A cysteine closes the target chain, and this terminal residue lay within the binding site, between a short strand and a loop rich in aspartates. The target was an organic solvent tolerance-like N-terminal domain-containing protein from an unclassified Asticcacaulis, possibly just one domain of it, and the binder was a 68-residue minibinder. All structures and binding effects described here were computed, and none was measured.

Target sequence: MTIILAALLSLTACKPAQTVTHPSAQADASSATAPNLTAPSLAAQKPAAKTFVINELNDDDGDIMGCTTMLTRASGGRDIFREDGVDSGAKGFLRIDGKLMRVDLTGISRDNDSTGTRLFSDATGRLTVKEAYVVGAAHQESDSVEMTGNLTVTWDGVTQSVAFAGGTAC

Starting binder: PVSDAHLRFFERHFEFMMRKADRELAAVLRSPGGSAADLRAVMNSPFFRRARRFPEKYDRFLRERRRR

Co-folded model of the target and the binder:
């Protein structure tokens, strides 16, 4: 019981996250114009910038019990995607426009020992996450591996791709 | 040898796991009807069994890094 508290004492010097949440108003850039039955010229037909924001996760986002994957943008910052588990039954967590979303692993494809793809989807199919990954050197004593790659997130028909860094630890 | 990026990941992971463990323990201890059985169940959960090994894993990780 006390061993976990002692470990926390040595690491609690980390300042609690003063999360600079991107204002949710930016997430509502869905005020972007919808391309409806307007004349179909190239410029006029361009779909409005219907976008979404992939937010950083809060410190306690994700109910994680097993092997843990934690991914940031490759540029740095806080986690944008967390996973509980590595195989069948695995779950993922991300924030879209300020809302915490849960996805479930639906497919795994390995190219070789170090590269592959994991596919996630929410219950409705409106949200999918494709994780194209490369695992780095495994570190056996900590039971962890570095991980890099790209997340391709599709929300309600709109797609973004984000380069990530992070790893998996068990 | 472990890269700086791998180290930063593992530090984030360690911090996340310890914060979660602390939150769950604190919640049980604050429960007005909390019992020894509730505390025992939390301490024996799969998550806590993993979490209590993390301080040693972190020490090994730092030692491994210092060797090379």

The binder's first helix laid F9, F10, H13 and F16 against the target, while its third helix reached target C170 through R50 and K57. Each mutant was built on, and compared with, the current lead, initially the starting binder.

## Mutant 1: positions 22 and 51

D22F and A51L left predicted affinity about the same. Binder D22 had only grazed target L5 and L8, and A51 had grazed target I4. Neither larger hydrophobic side chain found a lasting partner, and the edits were dropped.

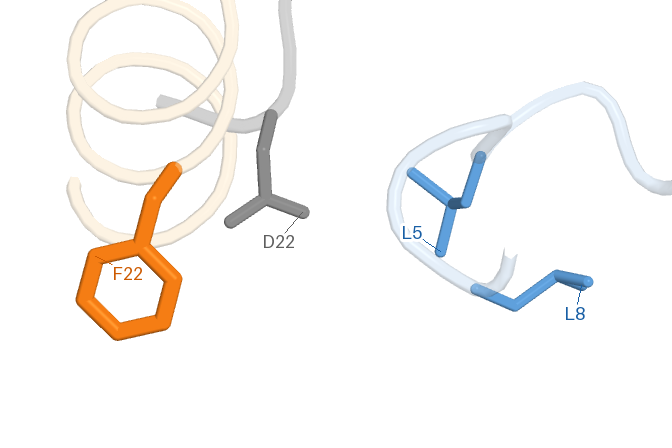
D22F is shown near target L5 and L8, with the old side chain gray, the new one orange and target residues blue. Only one of the repeated predictions is pictured each time, with dashes for its possible hydrogen bonds; a bond that most other predictions lack is treated as absent in the text.

## Mutant 2: positions 10 and 13

With F10Y and H13Y, predicted affinity rose. Binder Y10 lay against target S142, S144 and A169, as phenylalanine had, and Y13 kept histidine's partners, target T68, M70 and A169. Tyrosine offers a broad ring with a polar tip, which may suit this mix of hydroxyl and nonpolar groups, but the unchanged contacts did not reveal which edit helped. This became the current lead.

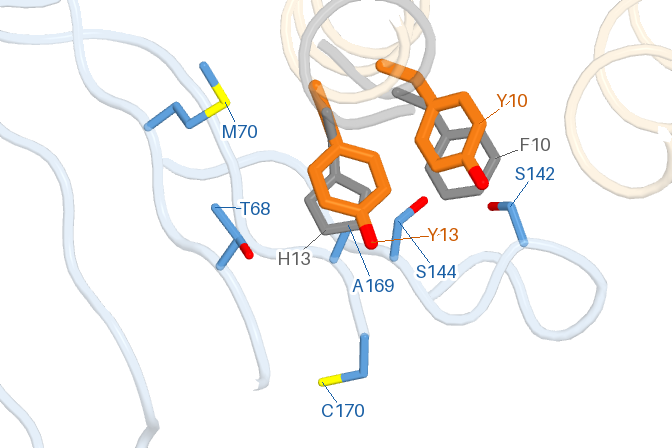
F10Y and H13Y are shown with target T68, M70, S142, S144, A169 and C170.

## Mutant 3: positions 10, 15 and 23

Predicted affinity held steady after Y10W, E15P and R23M. Binder W10 gained a hydrogen bond to target S144 but left A169, and M23 gave up arginine's salt bridge to target D60. Position 15 had no stable contact either way. The binder shifted, gains perhaps offsetting losses, and the current lead stayed.

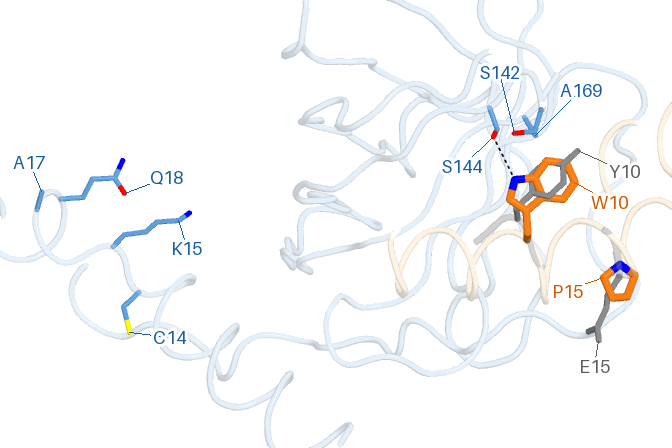
Y10W and E15P are shown with target residues including A17, S142, S144 and A169.

## Mutant 4: positions 15, 20 and 64

E15R, K20Q and E64A made no appreciable difference to predicted affinity. Binder Q20 replaced a salt bridge to target D63 with a hydrogen bond. A64 removed a negative charge beside target E141, along with most of that contact, and R15 found no partner. The pose moved, and nothing was carried forward.

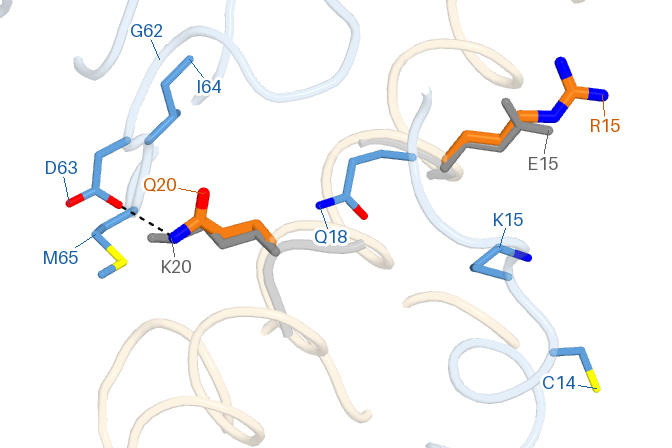
K20Q and E15R are shown with target residues including G62, D63, I64 and M65.

## Mutant 5: positions 15, 52 and 60

Predicted affinity fell with E15D, R52P and R60M. Binder M60 rested on target E141 and S142, where arginine had only brushed E141. However, the pose shifted, and binder Y10 traded its packing on target S144 and A169 for hydrogen bonds to S142 and S144. Positions 15 and 52 lacked steady contacts throughout, but proline may have distorted the third helix. The mutant was discarded.

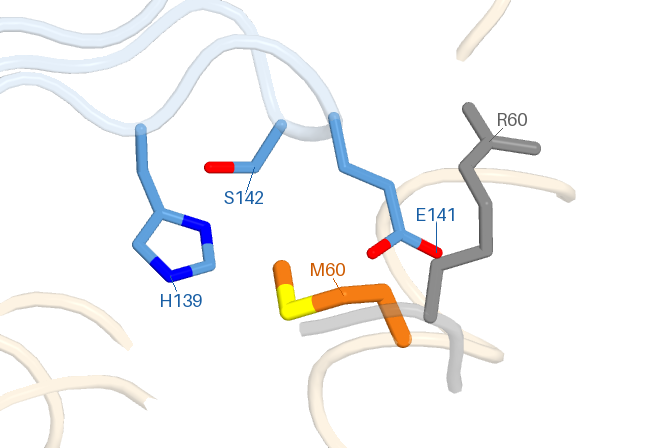
R60M is shown with target H139, E141 and S142.

## Mutant 6: positions 9, 21 and 52

F9S, A21I and R52Y decreased predicted affinity sharply, and no reliable binding pose emerged. Binder F9 had covered target M70 and the stretch from G166 to A169, where glycines leave room for a ring to approach the backbone. Serine cannot fill that space, a plausible cause, though the other edits could have contributed: A21 had touched target L11, while R52 had no regular partner. The current lead stood.

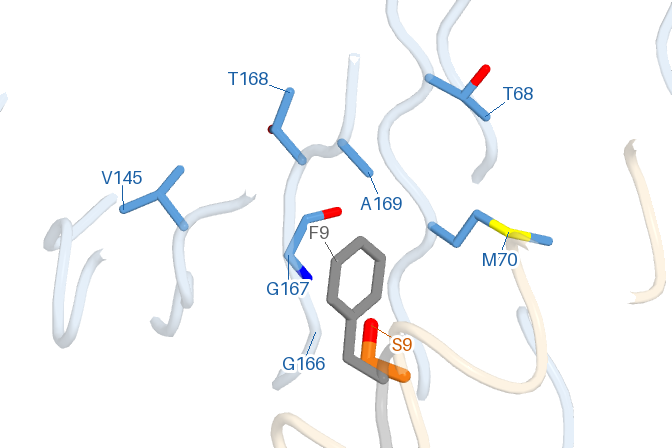
F9S is shown with target T68, M70, V145 and G166 to A169.

## Mutant 7: positions 20 and 23

After K20P and R23I, predicted affinity fell steeply. The binder's salt bridges from K20 to target D63 and from R23 to target D60 both vanished, and R50 lost its hold on the backbone of target M65 as the pose changed. Mutants 3 and 4 had tolerated losing these bridges, so proline within the first helix was a likelier culprit than charge alone. Neither edit was kept.

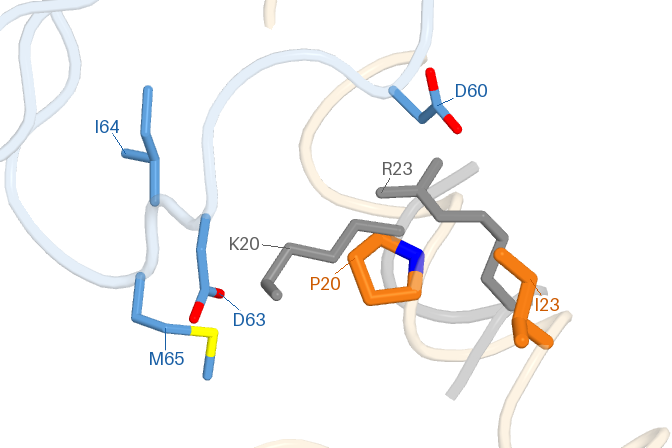
K20P and R23I are shown with target D60, D63, I64 and M65.

## Mutant 8: positions 2 and 20

The pair V2I and K20R left predicted affinity essentially unchanged. Binder I2 sat against target H139 just as valine had. R20 preserved the salt bridge to target D63 and added a hydrogen bond to the backbone of target I64, without evident benefit. The current lead was retained.

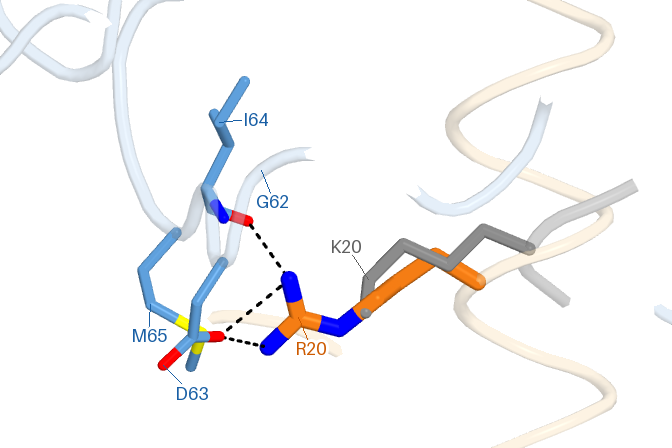
K20R is shown with target G62, D63, I64 and M65.

## Mutant 9: positions 9 and 64

For F9Y with E64D, predicted affinity stayed level. Binder Y9 kept all of phenylalanine's packing and added hydrogen bonds to the backbone of target T68 and A169. Such bonds replace bonds to water, so they may yield little. Binder D64 hydrogen-bonded to target H139 but remained near the like charge of E141. Both edits were set aside.

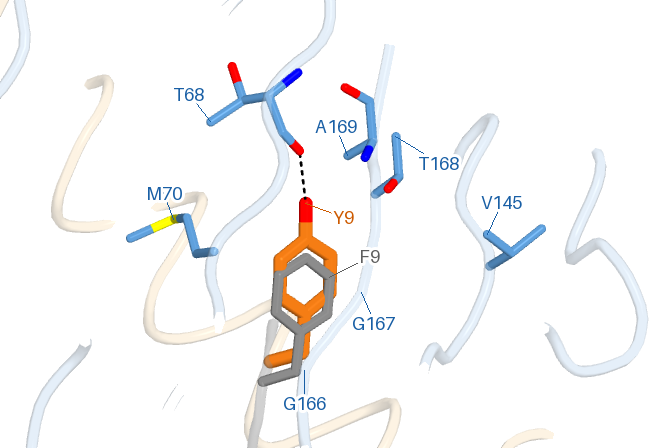
F9Y is shown with target T68, M70, V145 and G166 to A169.

## Mutant 10: positions 11 and 22

E11Q and D22G had little effect on predicted affinity. Binder position 11 made no steady contact in either form, and glycine gave up only D22's faint touch on target L8 and L11. With phenylalanine also tolerated, position 22 appeared peripheral. The current lead remained.

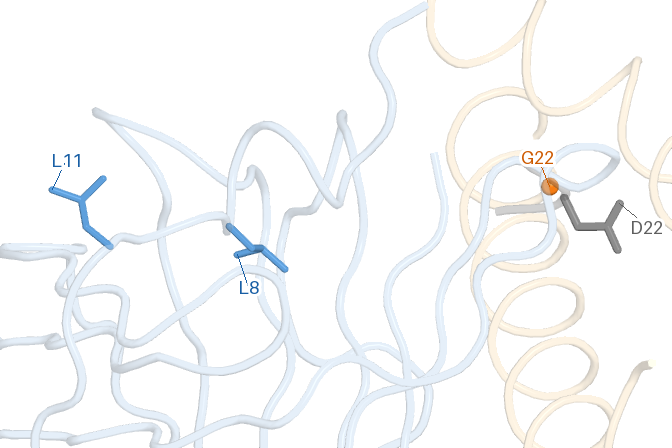
D22G is shown with target L8 and L11.

## Mutant 11: positions 10 and 55

Y10S and P55Q brought a decrease in predicted affinity. Binder S10 lost the ring's packing on target S142, S144 and A169, and in the shifted pose binder H6 lost its hydrogen bond to S144. Q55 reached target L8, which proline had not. Since phenylalanine, tyrosine and tryptophan had all occupied this patch, the missing ring was the likely cause. The edits were dropped.

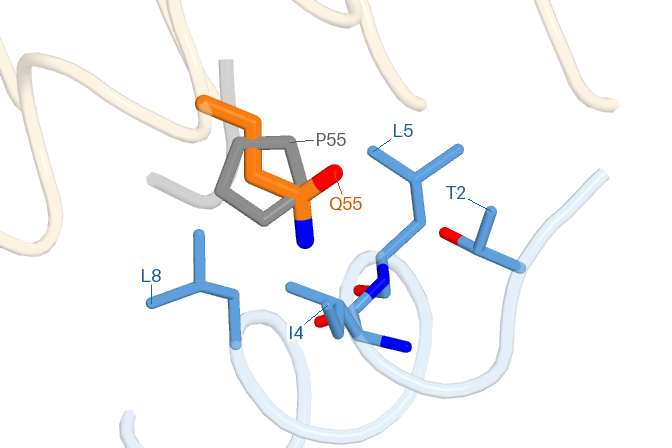
P55Q is shown with target T2, I4, L5 and L8, the old binder overlaid on the new pose.

## Mutant 12: positions 2 and 6

Predicted affinity increased with V2I and H6F. Binder I2 stayed on target H139. F6 gave up histidine's hydrogen bond to target S144 and packed across H139, S144, V145 and E146, suggesting that a nonpolar ring suited this surface better. V2I had brought no gain in mutant 8, which pointed to H6F. Elsewhere, binder Y13 gained a hydrogen bond to the backbone of target C170, F16 reached target D60, and F47 met target M65. This became the current lead.

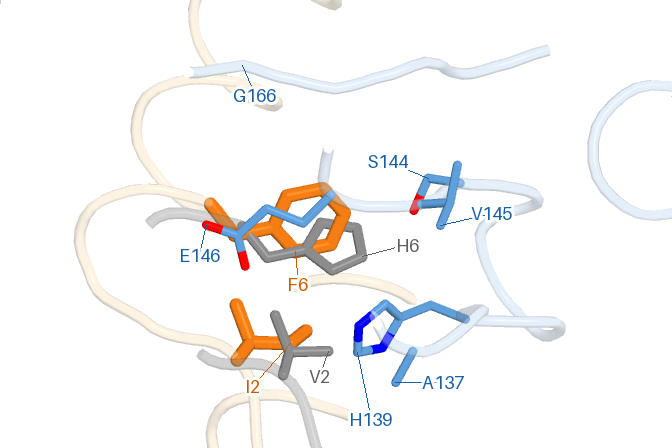
H6F and V2I are shown with target residues including H139, S144, V145 and E146.

## Mutant 13: positions 13 and 16

When Y13F and F16V were combined, predicted affinity decreased. Binder F13 kept its packing but lacked the hydroxyl that had bonded to target C170. F16 had spanned target D59, D60, I64, M70 and R82, whereas the short valine only skimmed D59 and M70. That lost surface probably mattered most, and the mutant was not kept.

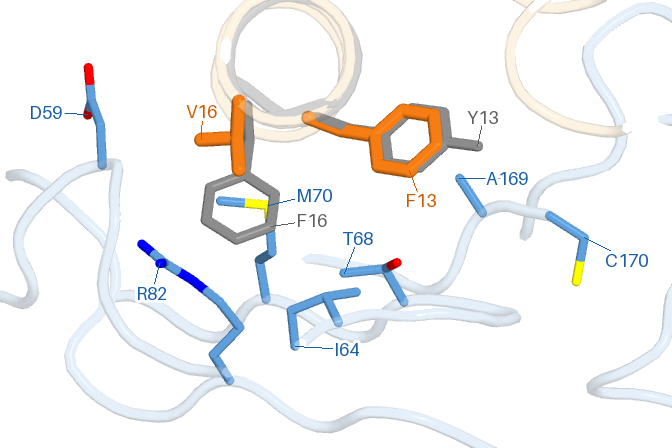
Y13F and F16V are shown with target residues including D59, I64, M70, R82 and C170.

## Mutant 14: positions 47, 54 and 64

A large fall in predicted affinity followed F47T, F54Y and E64D. Binder T47 lost the ring's contact with target M65, Y54 lost a slight touch on target C170, and D64 no longer reached target H139. The pose shifted, loosening first-helix contacts too. E64D had been tolerated in mutant 9, so suspicion fell on the two phenylalanine edits. The current lead stayed.

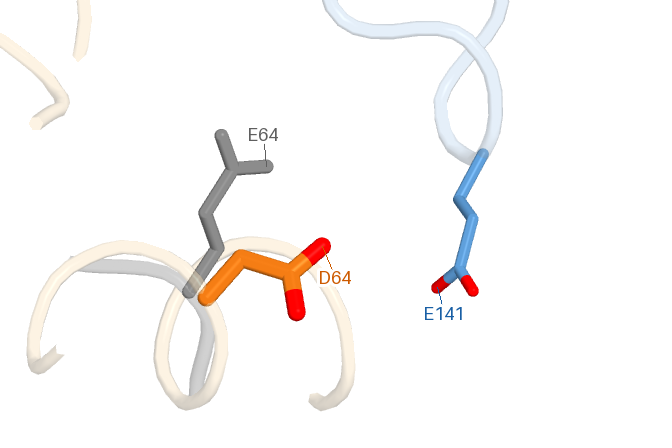
E64D is shown with target E141, the old binder overlaid on the new pose.

## Mutant 15: positions 43, 44 and 68

M43L, N44D and R68Q raised predicted affinity. None of these binder positions, in the second helix and at the chain's end, touched the target steadily before or after. Binder M17 newly packed on target T68, but the contacts did not otherwise explain the gain. All three edits passed into the current lead.

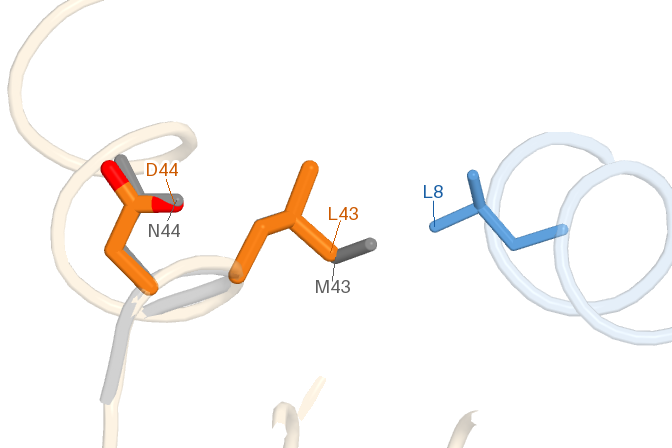
M43L and N44D are shown with target L8, the old binder overlaid on the new pose.

## Mutant 16: positions 6, 15 and 51

With F6H, E15R and A51V, predicted affinity fell. Binder H6 regained its hydrogen bond to target S144 but did not pack on H139. R15 and V51 lost only faint contacts with target A17 and L9, respectively. The pose shifted, and the Y13, F16 and M17 contacts gained in mutants 12 and 15 disappeared. This supported phenylalanine at position 6, and the edits were discarded.

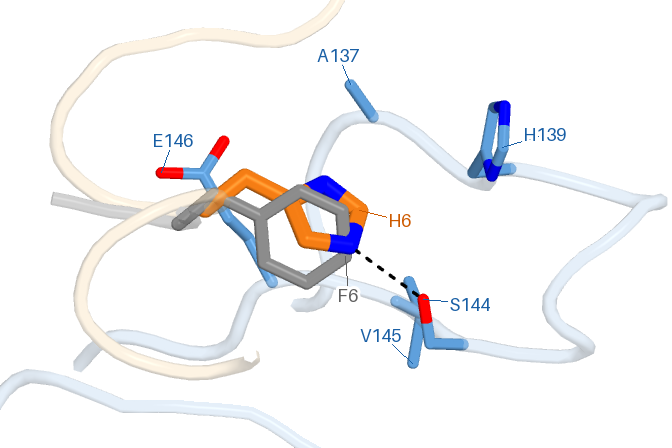
F6H is shown with target A137, H139, S144, V145 and E146.

## Mutant 17: positions 13, 25 and 29

Y13F, L25V and L29V left predicted affinity much as it was. In a shifted pose, binder F13 held target T68 and A169 but lost M70 and the hydrogen bond to C170. V25 no longer reached target L5, and position 29 remained without a partner. The hydroxyl thus seemed dispensable, further implicating F16V in mutant 13. The current lead was unchanged.

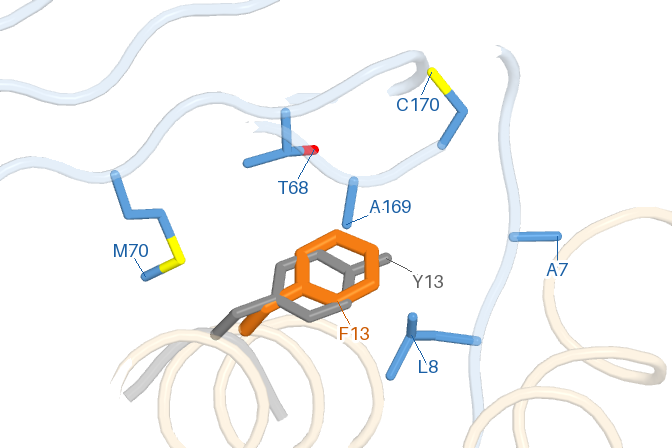
Y13F is shown with target residues including T68, M70, A169 and C170.

## Mutant 18: positions 9 and 21

Predicted affinity fell heavily with F9L and A21P, leaving no dependable pose. Leucine is hydrophobic but lacks the flat face that binder F9 had laid on target M70 and G166 to A169. A21 had hardly touched target L5, yet proline there could have disrupted the first helix. The causes could not be separated, and neither edit was kept.

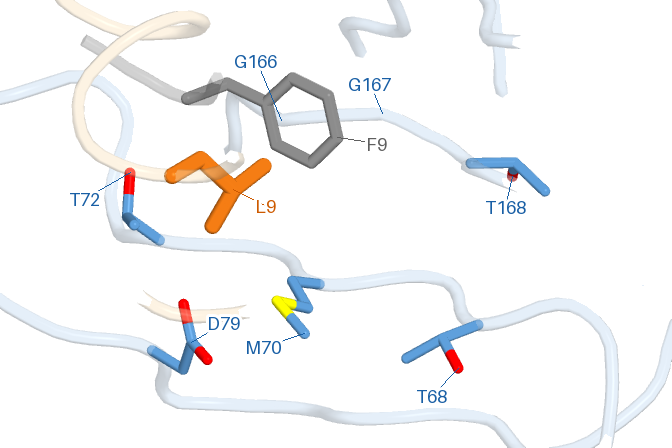
F9L is shown with target residues including T68, M70 and G166 to T168.

## What the predictions favored

The best design was mutant 15, carrying V2I, H6F, F10Y, H13Y, M43L, N44D and R68Q. Its modelled interface was confident, and its predicted affinity was far above that of the start.

Final binder: PISDAFLRFYERYFEFMMRKADRELAAVLRSPGGSAADLRAVLDSPFFRRARRFPEKYDRFLRERRRQ

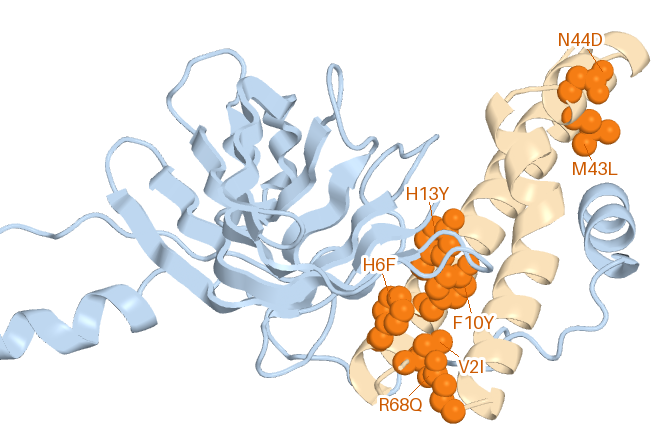
The final complex is shown with the target pale blue, the binder pale orange and side chains that differ from the start as orange spheres.

The predictions favored an aromatic stripe along the binder's first helix. Position 6 preferred phenylalanine against target H139 and S144 to E146. Position 9 accepted phenylalanine or tyrosine over target M70 and G166 to A169. Rings also suited position 10, on target S142 and S144, and position 13, on T68 and A169, while F16 bridged target I64, M70 and R82.

Around this stripe, binder R12, R19, K20, R23, K57 and R67 paired with target acids, although the bridges at 20 and 23 appeared replaceable. In the third helix, F47 covered target M65 and R50 bonded to the neighboring backbone. Extra hydrogen bonds alone did not reliably increase predicted affinity.

The predictions disfavored non-aromatic replacements at 9, 10, 16 and 47, and prolines at 20, 21 and 52, though proline at 15 was tolerated. Each of these came with other edits, so the individual warnings remained inferences.